The starting design is an 89-residue minibinder set against a Fido domain-containing protein from Halobacteria.

Target sequence: MVDVEEFLTESNAIEDVHSECAFTDSFDAWTYLRQQRKLTHDVLQVAHEHILKNRQPEIAGHYRDIHVQIGGRRPPSPEVVKLAMTDLLEWRPMDPVRAVEWHIAFERIHPFADGNGRIGRLVYLWHCVEHLDAEPILWRATDREGYYALFDSEISIPDSPDHGTDL

Starting binder sequence: MFRKFDPDNADSIIEFLEEAGPDDFRRAFFEALDFIFENDNEENLKKLAKFIKKTPLFPEEQKKRFLEILKIVLEALDDDDDDDDDEEE

Here is the predicted structure of the unmutated complex.
């Protein structure tokens, strides 16, 4: 059985985030999200605000207004983000496999300037636990490569800092 | 897992959409969005737009959003702001 605290700790660790403050922010986002009946633009943005408000307050809770590039993929332009997210938010995953596909689609849209991985995994956890009553896959930082393989055919660059790689 | 489509050939994504069936409808829709995001060929995008207008696969509201996304992408490929008056036909 997956412990929510362990899930959130590992989700942060995938992004090389280890502080107790960051965990508290993620847990506050989880507490907020689990009280919601429906995933709307506003709900998603408030959850994102909880995750990022203390480190990146200028982007917290807002869809990006910049172009981004993720490995070999080019997420939509900022003008398209809300339209694409409208379609995604109308999709209710009906089983755990579809919850993973939802997560992949979310990361391909990449609607925030930073924190897409953490918020995306948070929503995946929410779909599994609150809607499907199913055990989520626990993605661990020690197998980051296996997790990134979900995004598959190309290089799947982690999203937290939008500065690209630390080579 | 999602699949990568030939960026030079709109027929491949159209065929995928036609074969998806109702159970895979959402996945197929998001694969078509990925094709749009990665494609910079105006002819391919217009061919896809014609298919989306005719297809029964998507609810009408979802079609409208898809076509709006396509319009934004096509306008971005055409940086000239003077060439849009006459395409109404």
């Amino acid at each position: 059985m997956v412990d929510v605290e362990e899930f959130l700790t590992e989700s942060n660790a995938i992004e090389d985030v280890h502080s107790e403050c960051a965990f508290t922010d993620s847990f506050d986002a989880w507490t907020y999200l689990r009280q919601q009946r429906k995933l709307t633009h506003d709900v998603l943005q408030v959850a994102h605000e909880h995750i990022l408000k203390n480190r990146q307050p200028e982007i917290a809770g807002h869809y990006r207004d910049i172009h981004v590039q993720i490995g070999g993929r080019r997420p939509p332009s900022p003008e398209v983000v809300k339209l694409a997210m409208t379609d995604l938010l109308e999709w209710r995953p009906m089983d755990p496999v579809r919850a993973v596909e939802w997560h992949i689609a979310f990361e391909r849209i990449h609607p925030f300037a930073d924190g897409n991985g953490r918020i995306g995994r948070l929503v995946y956890l929410w779909h599994c636990v609150e809607h499907l009553d199913a055990e989520p896959i626990l993605w661990r930082a020690t197998d980051r490569e296996g997790y990134y393989a979900l995004f598959d055919s190309e290089i799947s660059i982690p999203d937290s800092p939008d500065h690209g790689t630390d080579l | 897992m999602f699949r990568k489509f030939d960026p030079d050939n709109a027929d491949s994504i159209i065929e995928f959409l036609e074969e998806a069936g109702p159970d895979d409808f959402r996945r197929a829709f998001f694969e078509a969005l990925d094709f749009i995001f990665e494609n910079d060929n105006e002819e391919n995008l217009k061919k896809l737009a014609k298919f989306i207008k005719k297809t029964p696969l998507f609810p009408e509201e979802q079609k409208k959003r898809f076509l709006e996304i396509l319009k934004i992408v096509l306008e971005a490929l055409d940086d000239d702001d003077d060439d849009d008056d006459d395409e109404e036909e």

The binder sits on the target mainly through helices 2 and 4. On helix 2, F30 lies against target D87, L88, W91 and A105, while F37 rests on target P76. The acidic binder residues E31, D34 and E38 pair with target R73 or R108. On helix 4, R65 forms salt bridges with target D87 and E90, and I69 and I72 cover the area around target V80.

All structures and outcomes here come from computer prediction, and none from laboratory measurement. Each trial edits the reference, meaning the best binder so far, and is compared with it.

Problem: The first trial is K4L, in a loop near the binder's N-terminus. What does leucine do in place of lysine?

Solution: Predicted binding is sharply reduced. K4 has no lasting contact with the target in the reference, yet with leucine the binder can no longer be placed reliably. The contacts do not explain this loss, and the edit is dropped.

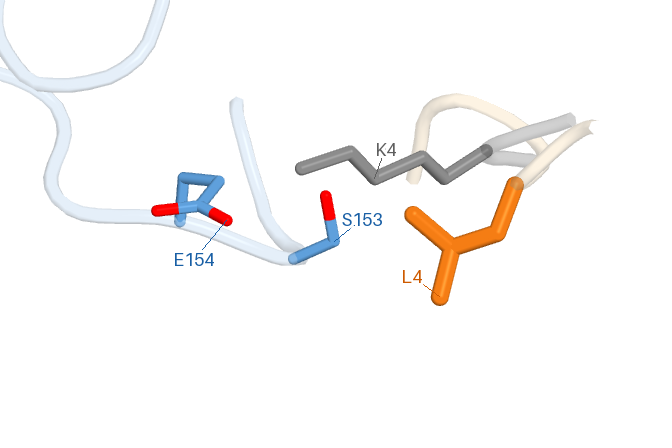
K4L is overlaid on the earlier pose near target S153 and E154, with the old side chain gray, the new one orange and target residues blue. Throughout, dashed lines are the polar contacts of just the one model drawn; the text counts only contacts that most of the models share.

Problem: R26L puts leucine on helix 2. How does the design respond?

Solution: It is predicted to bind much worse. R26 lies against target W91 and donates a hydrogen bond to the backbone of target E90. Leucine keeps the ring contact, but its hydrocarbon side chain cannot make that bond. Elsewhere, binder D24 loses its salt bridge with target R98, while binder D40 gains one with target R74. Losing polar character at position 26 may be the cost.

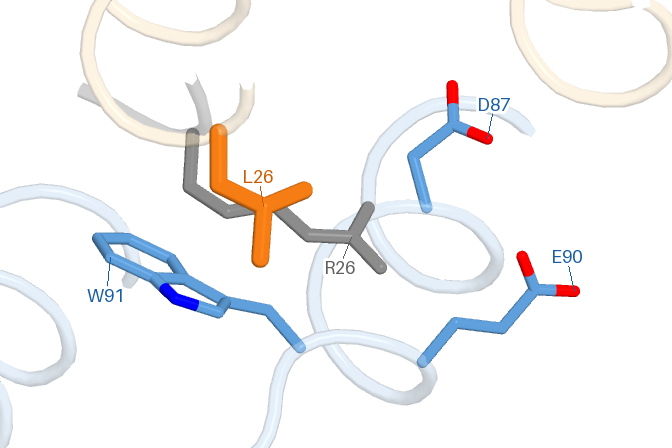
R26L is shown with target D87, E90 and W91.

Problem: Farther along helix 2, F37L exchanges an aromatic side chain for an aliphatic one. What follows?

Solution: The modelled interface deteriorates. Leucine still touches target P76, but the binder shifts its position. Flat aromatic rings stack well against proline, so the smaller, branched leucine probably offers a poorer fit.

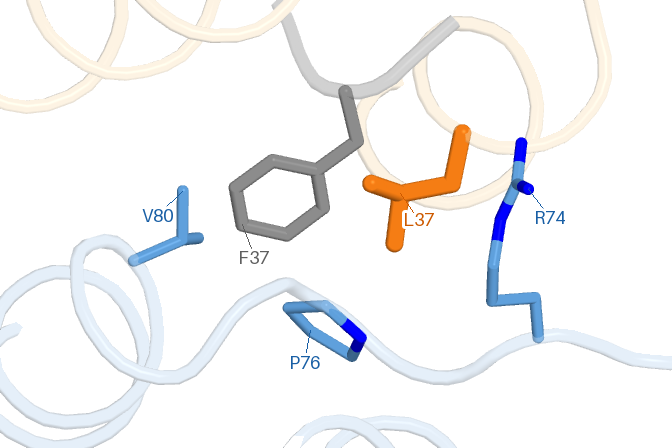
F37L is shown with target R74, P76 and V80.

Problem: F37Y instead adds a hydroxyl to the ring. How does tyrosine compare with phenylalanine?

Solution: The edit is expected to reduce affinity greatly. Where F37 rests on target P76, the tyrosine variant yields no dependable arrangement of the complex. The hydroxyl may lack room or a hydrogen-bond partner. Together with F37L, this suggests that both shape and a nonpolar ring edge matter here.

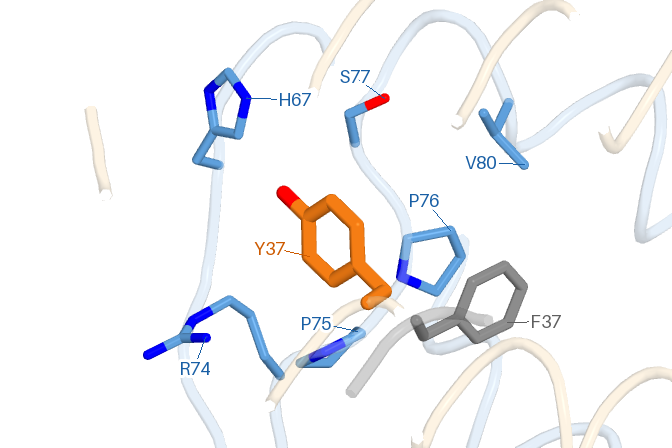
F37Y is overlaid on the earlier pose among target H67, R74, P75, P76, S77 and V80.

Problem: On helix 4, what is the effect of R65Y?

Solution: Predicted binding falls steeply. R65 lies along target T86 and D87, with its positive tip bridging to target D87 and E90. Tyrosine is large but neutral and cannot form salt bridges, which may be why the binder's placement becomes uncertain.

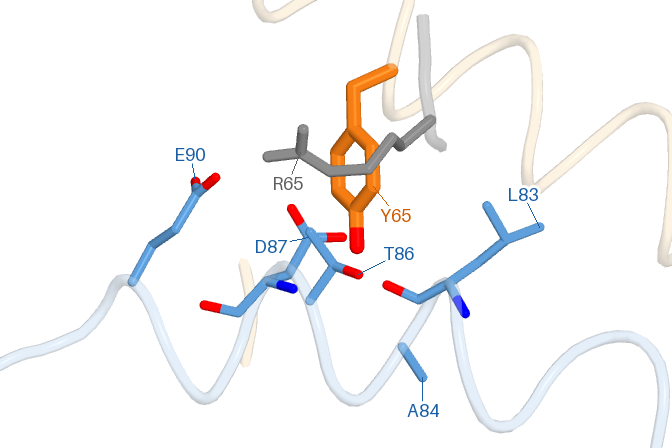
R65Y is overlaid on the earlier pose beside target L83, T86, D87 and E90.

Problem: Q62E turns an amide on helix 4 into a carboxylate of similar size. Does the charge matter?

Solution: Yes, the design is predicted to bind worse. Q62 only grazes target D87, whereas glutamate brings a negative charge close to target E90. Repulsion from this acidic patch is the likely cause.

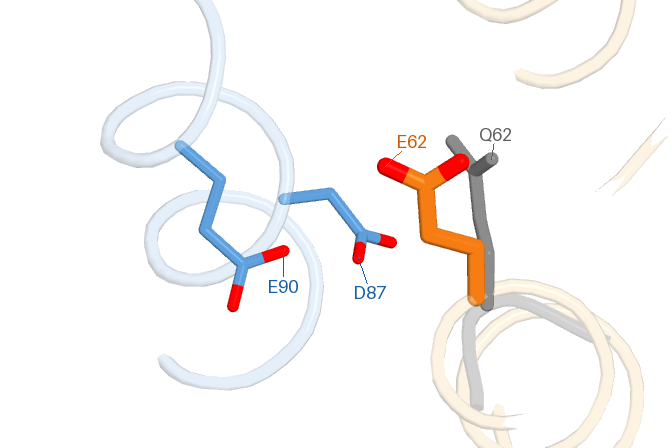
Q62E is shown with target D87 and E90.

Problem: R65A trims a helix 4 side chain to a methyl group. What happens?

Solution: The modelled interface deteriorates severely, leaving no trustworthy binding position. Alanine has neither the reach to cover target T86 nor the charge to pair with target D87 and E90. Since both a large and a small neutral residue fare badly, the missing charge looks like the common cause.

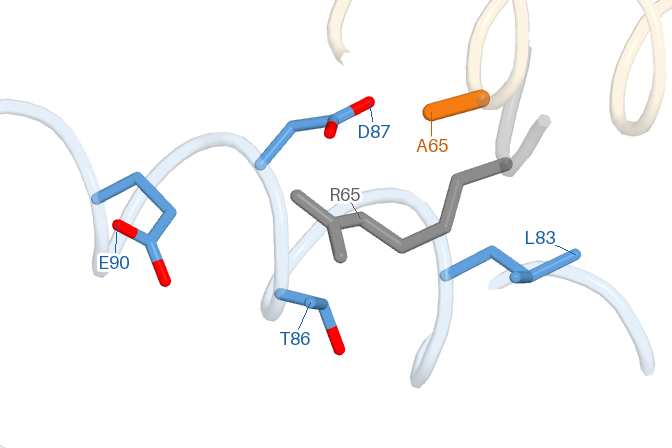
R65A is overlaid on the earlier pose beside target L83, T86, D87 and E90.

Problem: How does the beta-branched isoleucine of R26I fare on helix 2?

Solution: Predicted binding is greatly reduced. Like leucine, it touches target W91 but gives up the hydrogen bond to target E90. The binder also moves: F30 leaves target D87 and W91, and D24 parts from target R98. New contacts, binder M1 with target E101 and binder D40 with target R74, apparently do not compensate. The starting design is still the reference.

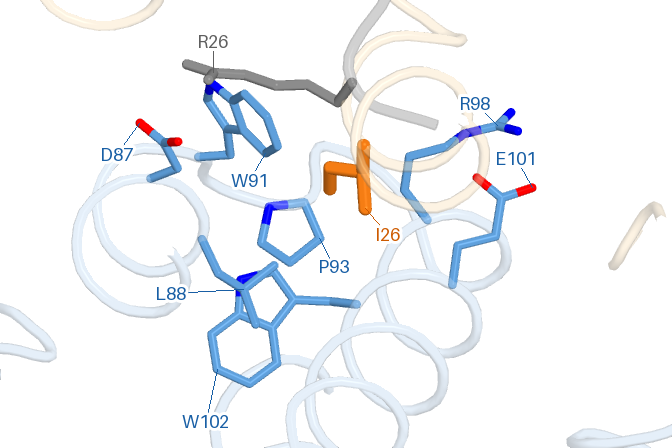
R26I is shown with target residues including D87, W91, R98 and E101.

Problem: F29Y adds a hydroxyl to another ring on helix 2. What is the result?

Solution: Predicted binding is improved. F29 lies against target D87, and tyrosine preserves that contact while adding a hydrogen bond to the same residue. An aspartate is a good partner for a hydroxyl, which probably explains why this exchange helps here although it hurts at position 37. F29Y is carried forward in the new reference.

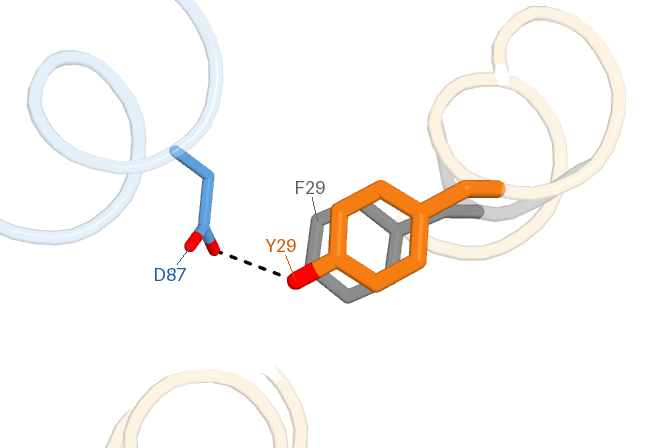
F29Y is shown with target D87.

Problem: A76E places a longer, acidic side chain on helix 4. How does the variant compare?

Solution: Predicted binding is essentially unchanged. Binder A76 makes no consistent contact, while glutamate forms a hydrogen bond with target S77 and also approaches the negative charge of target E79. Attraction and repulsion may cancel. The edit is not kept.

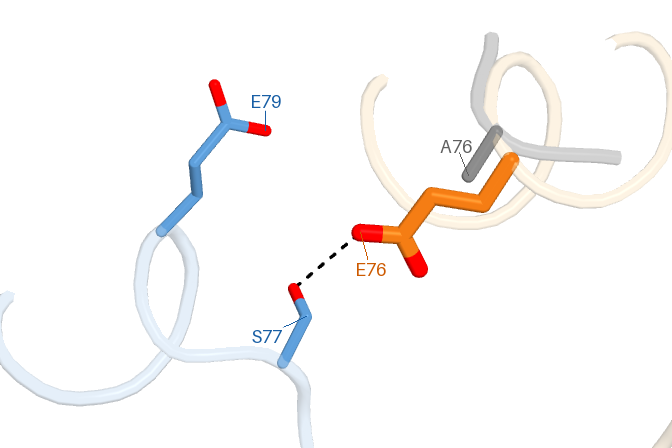
A76E is shown with target S77 and E79.

Problem: What does K4S, a small polar residue in the N-terminal loop, do?

Solution: The design is predicted to bind about as well as the reference, so lysine stays. Neither side chain holds a lasting target contact in this comparison. The positive charge therefore seems dispensable, and the trouble with K4L may lie in leucine itself, although that trial used an earlier reference.

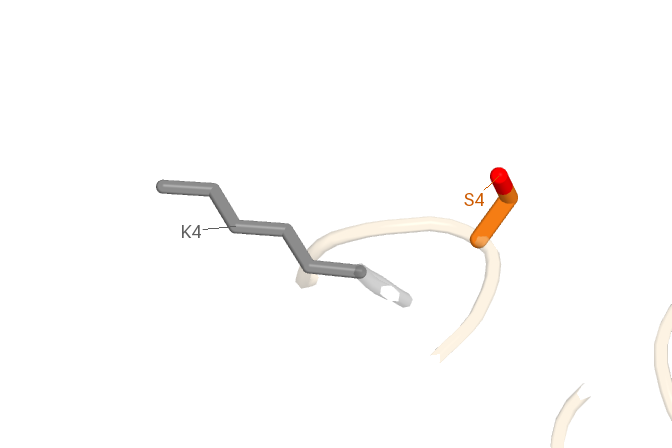
K4S is shown with the old binder overlaid on the new pose and no target residue close enough to draw.

Problem: R65F sets a nonpolar ring on helix 4. How does that turn out?

Solution: A large drop in affinity is expected. Phenylalanine lies against target L83, T86 and D87, but the salt bridges with target D87 and E90 are gone. Covering the surface evidently does not replace charge pairing, a reading that also fits tyrosine and alanine.

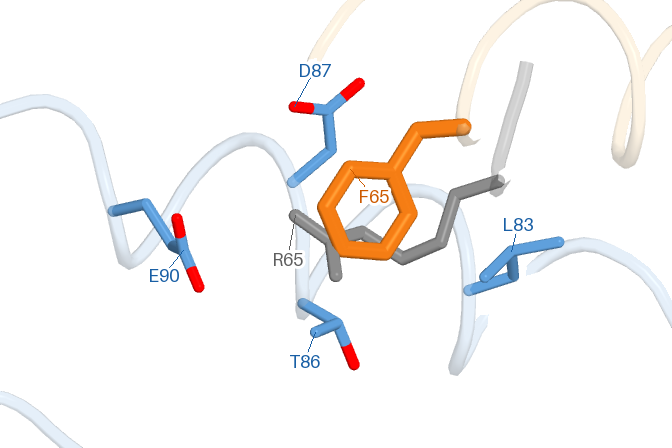
R65F is shown with target L83, T86, D87 and E90.

Problem: D23Q removes a negative charge from the loop before helix 2. What is the effect?

Solution: The modelled interface holds about level, and the edit is not adopted. Both residues hydrogen-bond to target R98 through their own backbone. That bond needs no particular side chain, which probably accounts for the tolerance.

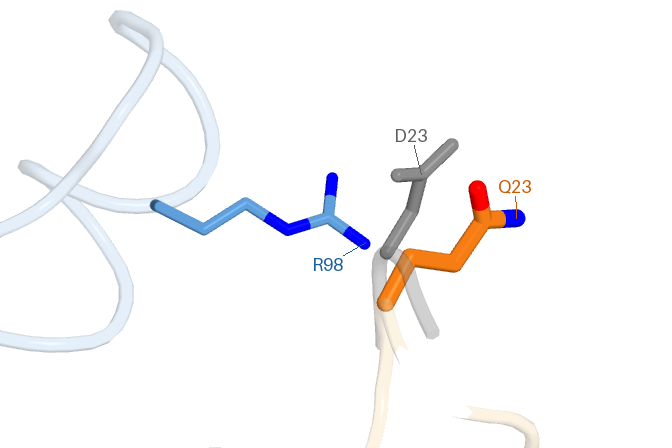
D23Q is shown with target R98.

Problem: R26I is now made in the reference carrying Y29. What happens in this setting?

Solution: The design is again predicted to bind worse, though by a smaller margin. Here R26 touches target W91 without the hydrogen bond to target E90, and isoleucine touches the same ring. A lost bond therefore cannot be the whole explanation. A purely hydrophobic side chain may simply suit this site poorly.

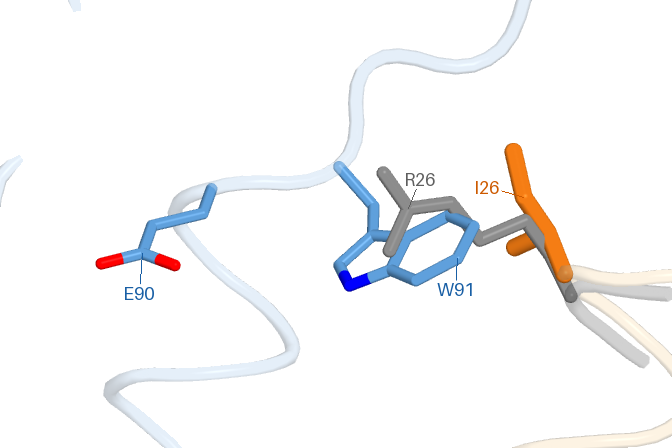
R26I is shown with target E90 and W91.

Problem: E31T shortens and neutralizes a helix 2 side chain. Where does that leave the design?

Solution: Predicted binding is about the same. Threonine gives up the salt bridge from E31 to target R108 and makes no regular contact of its own. Elsewhere, binder Q62 gains a hydrogen bond to target E90, and binder D23 loses its bond to target R98. The bridge seems expendable, perhaps because binder D34 also pairs with target R108. The reference keeps E31.

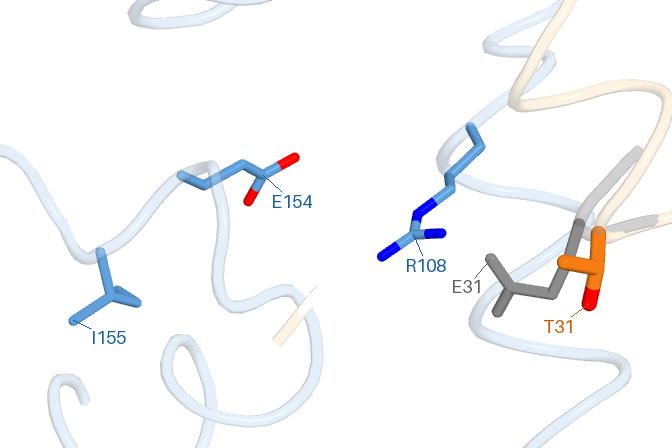
E31T is shown with target R108, E154 and I155.

Problem: F30K replaces a helix 2 ring with a flexible, positive side chain. What comes of it?

Solution: Predicted binding is drastically reduced, and the complex has no convincing arrangement. F30 fits among target D87, L88, W91 and A105, a largely hydrophobic site. Lysine could in principle pair with the aspartate, but it probably fills the space poorly and pays a price for burying its charge.

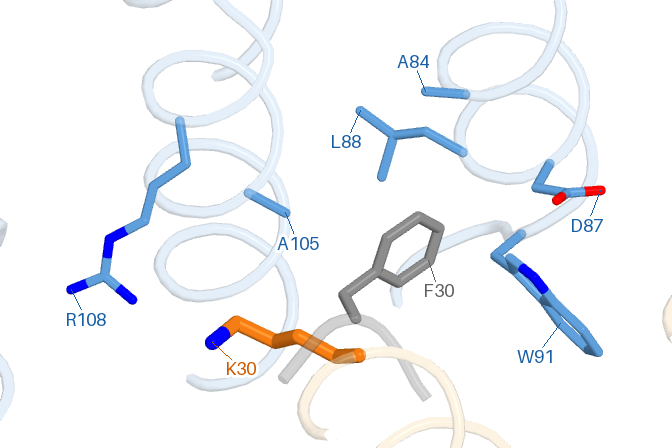
F30K is overlaid on the earlier pose among target A84, D87, L88, W91, A105 and R108.

Problem: R26Q puts a neutral amide on helix 2. How does it compare with arginine?

Solution: The edit is expected to enhance affinity. Glutamine keeps the contact with target W91. Farther along the helix, binder F37 gains contact with target V80, and binder E38 recovers the salt bridge with target R73 seen in the starting design. Every residue tried at position 26 touches target W91, so that contact alone cannot explain their differences. A polar, uncharged tip may let the helix settle better. R26Q joins F29Y in the reference.

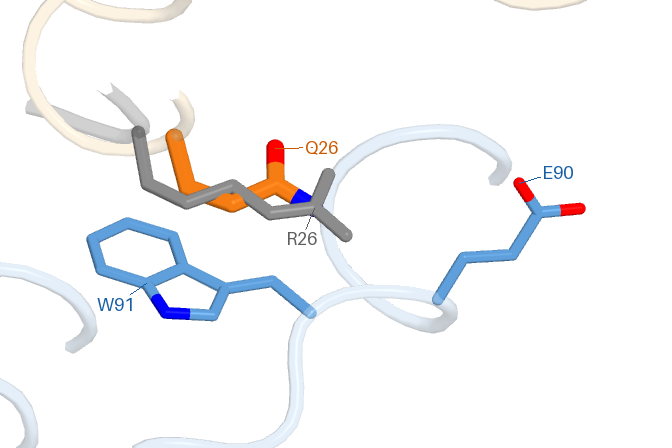
R26Q is shown with target E90 and W91.

Problem: E38Q converts a helix 2 carboxylate into an amide. What does that do?

Solution: Predicted binding shows no real change. E38 lies against target R73 and forms a salt bridge with it. Glutamine instead rests on target R74 and hydrogen-bonds to its backbone. One polar interaction appears to stand in for the other, and the reference retains E38.

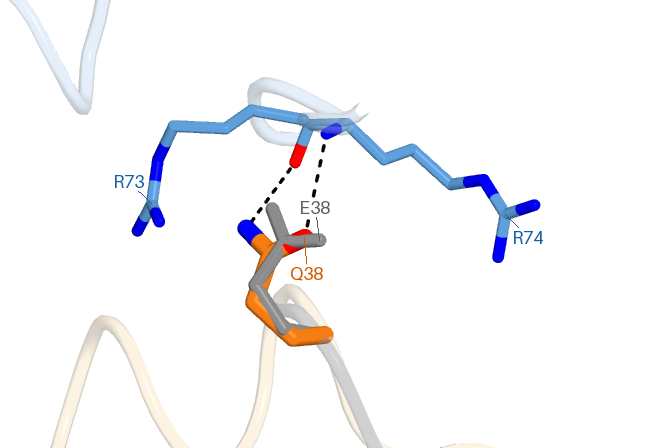
E38Q is shown with target R73 and R74.

The best design overall carries F29Y and R26Q. It is predicted to bind far better than the starting design, and its interface is modelled with confidence.

Final binder sequence: MFRKFDPDNADSIIEFLEEAGPDDFQRAYFEALDFIFENDNEENLKKLAKFIKKTPLFPEEQKKRFLEILKIVLEALDDDDDDDDDEEE

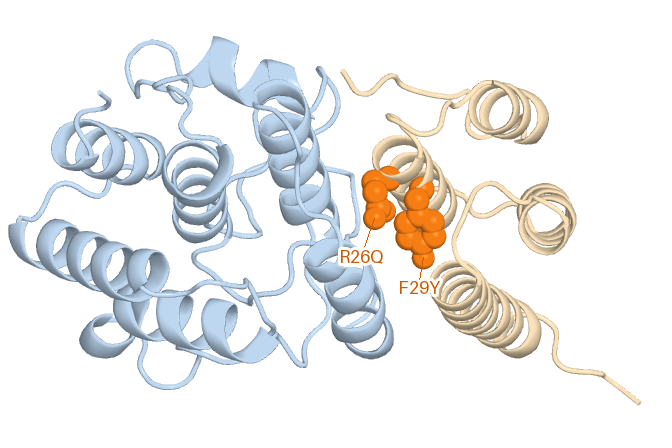
The final complex is shown with the target pale blue, the binder pale orange and the side chains that differ from the start as orange spheres.

For this target, the predictions favor a hydrophobic center with well-matched polar groups around it. Binder F30 occupies the site formed by target L88, W91 and A105, and binder F37 covers target P76, V80 and I109. Phenylalanine is preferred to lysine at position 30, and to leucine or tyrosine at position 37. Binder I69 and I72, which are untested, extend the nonpolar contact around target V80.

The acidic patch of target D87 and E90 calls for a long, positive side chain at binder position 65 and a hydrogen-bonding ring at position 29, supplied by arginine and tyrosine. Beside target W91, position 26 does best with glutamine. Positions 23, 31, 38 and 76 tolerate the polar edits tried, so not every salt bridge is essential. The predictions argue against neutral replacements for R65, an acid at position 62, leucine or isoleucine at position 26, and leucine at position 4.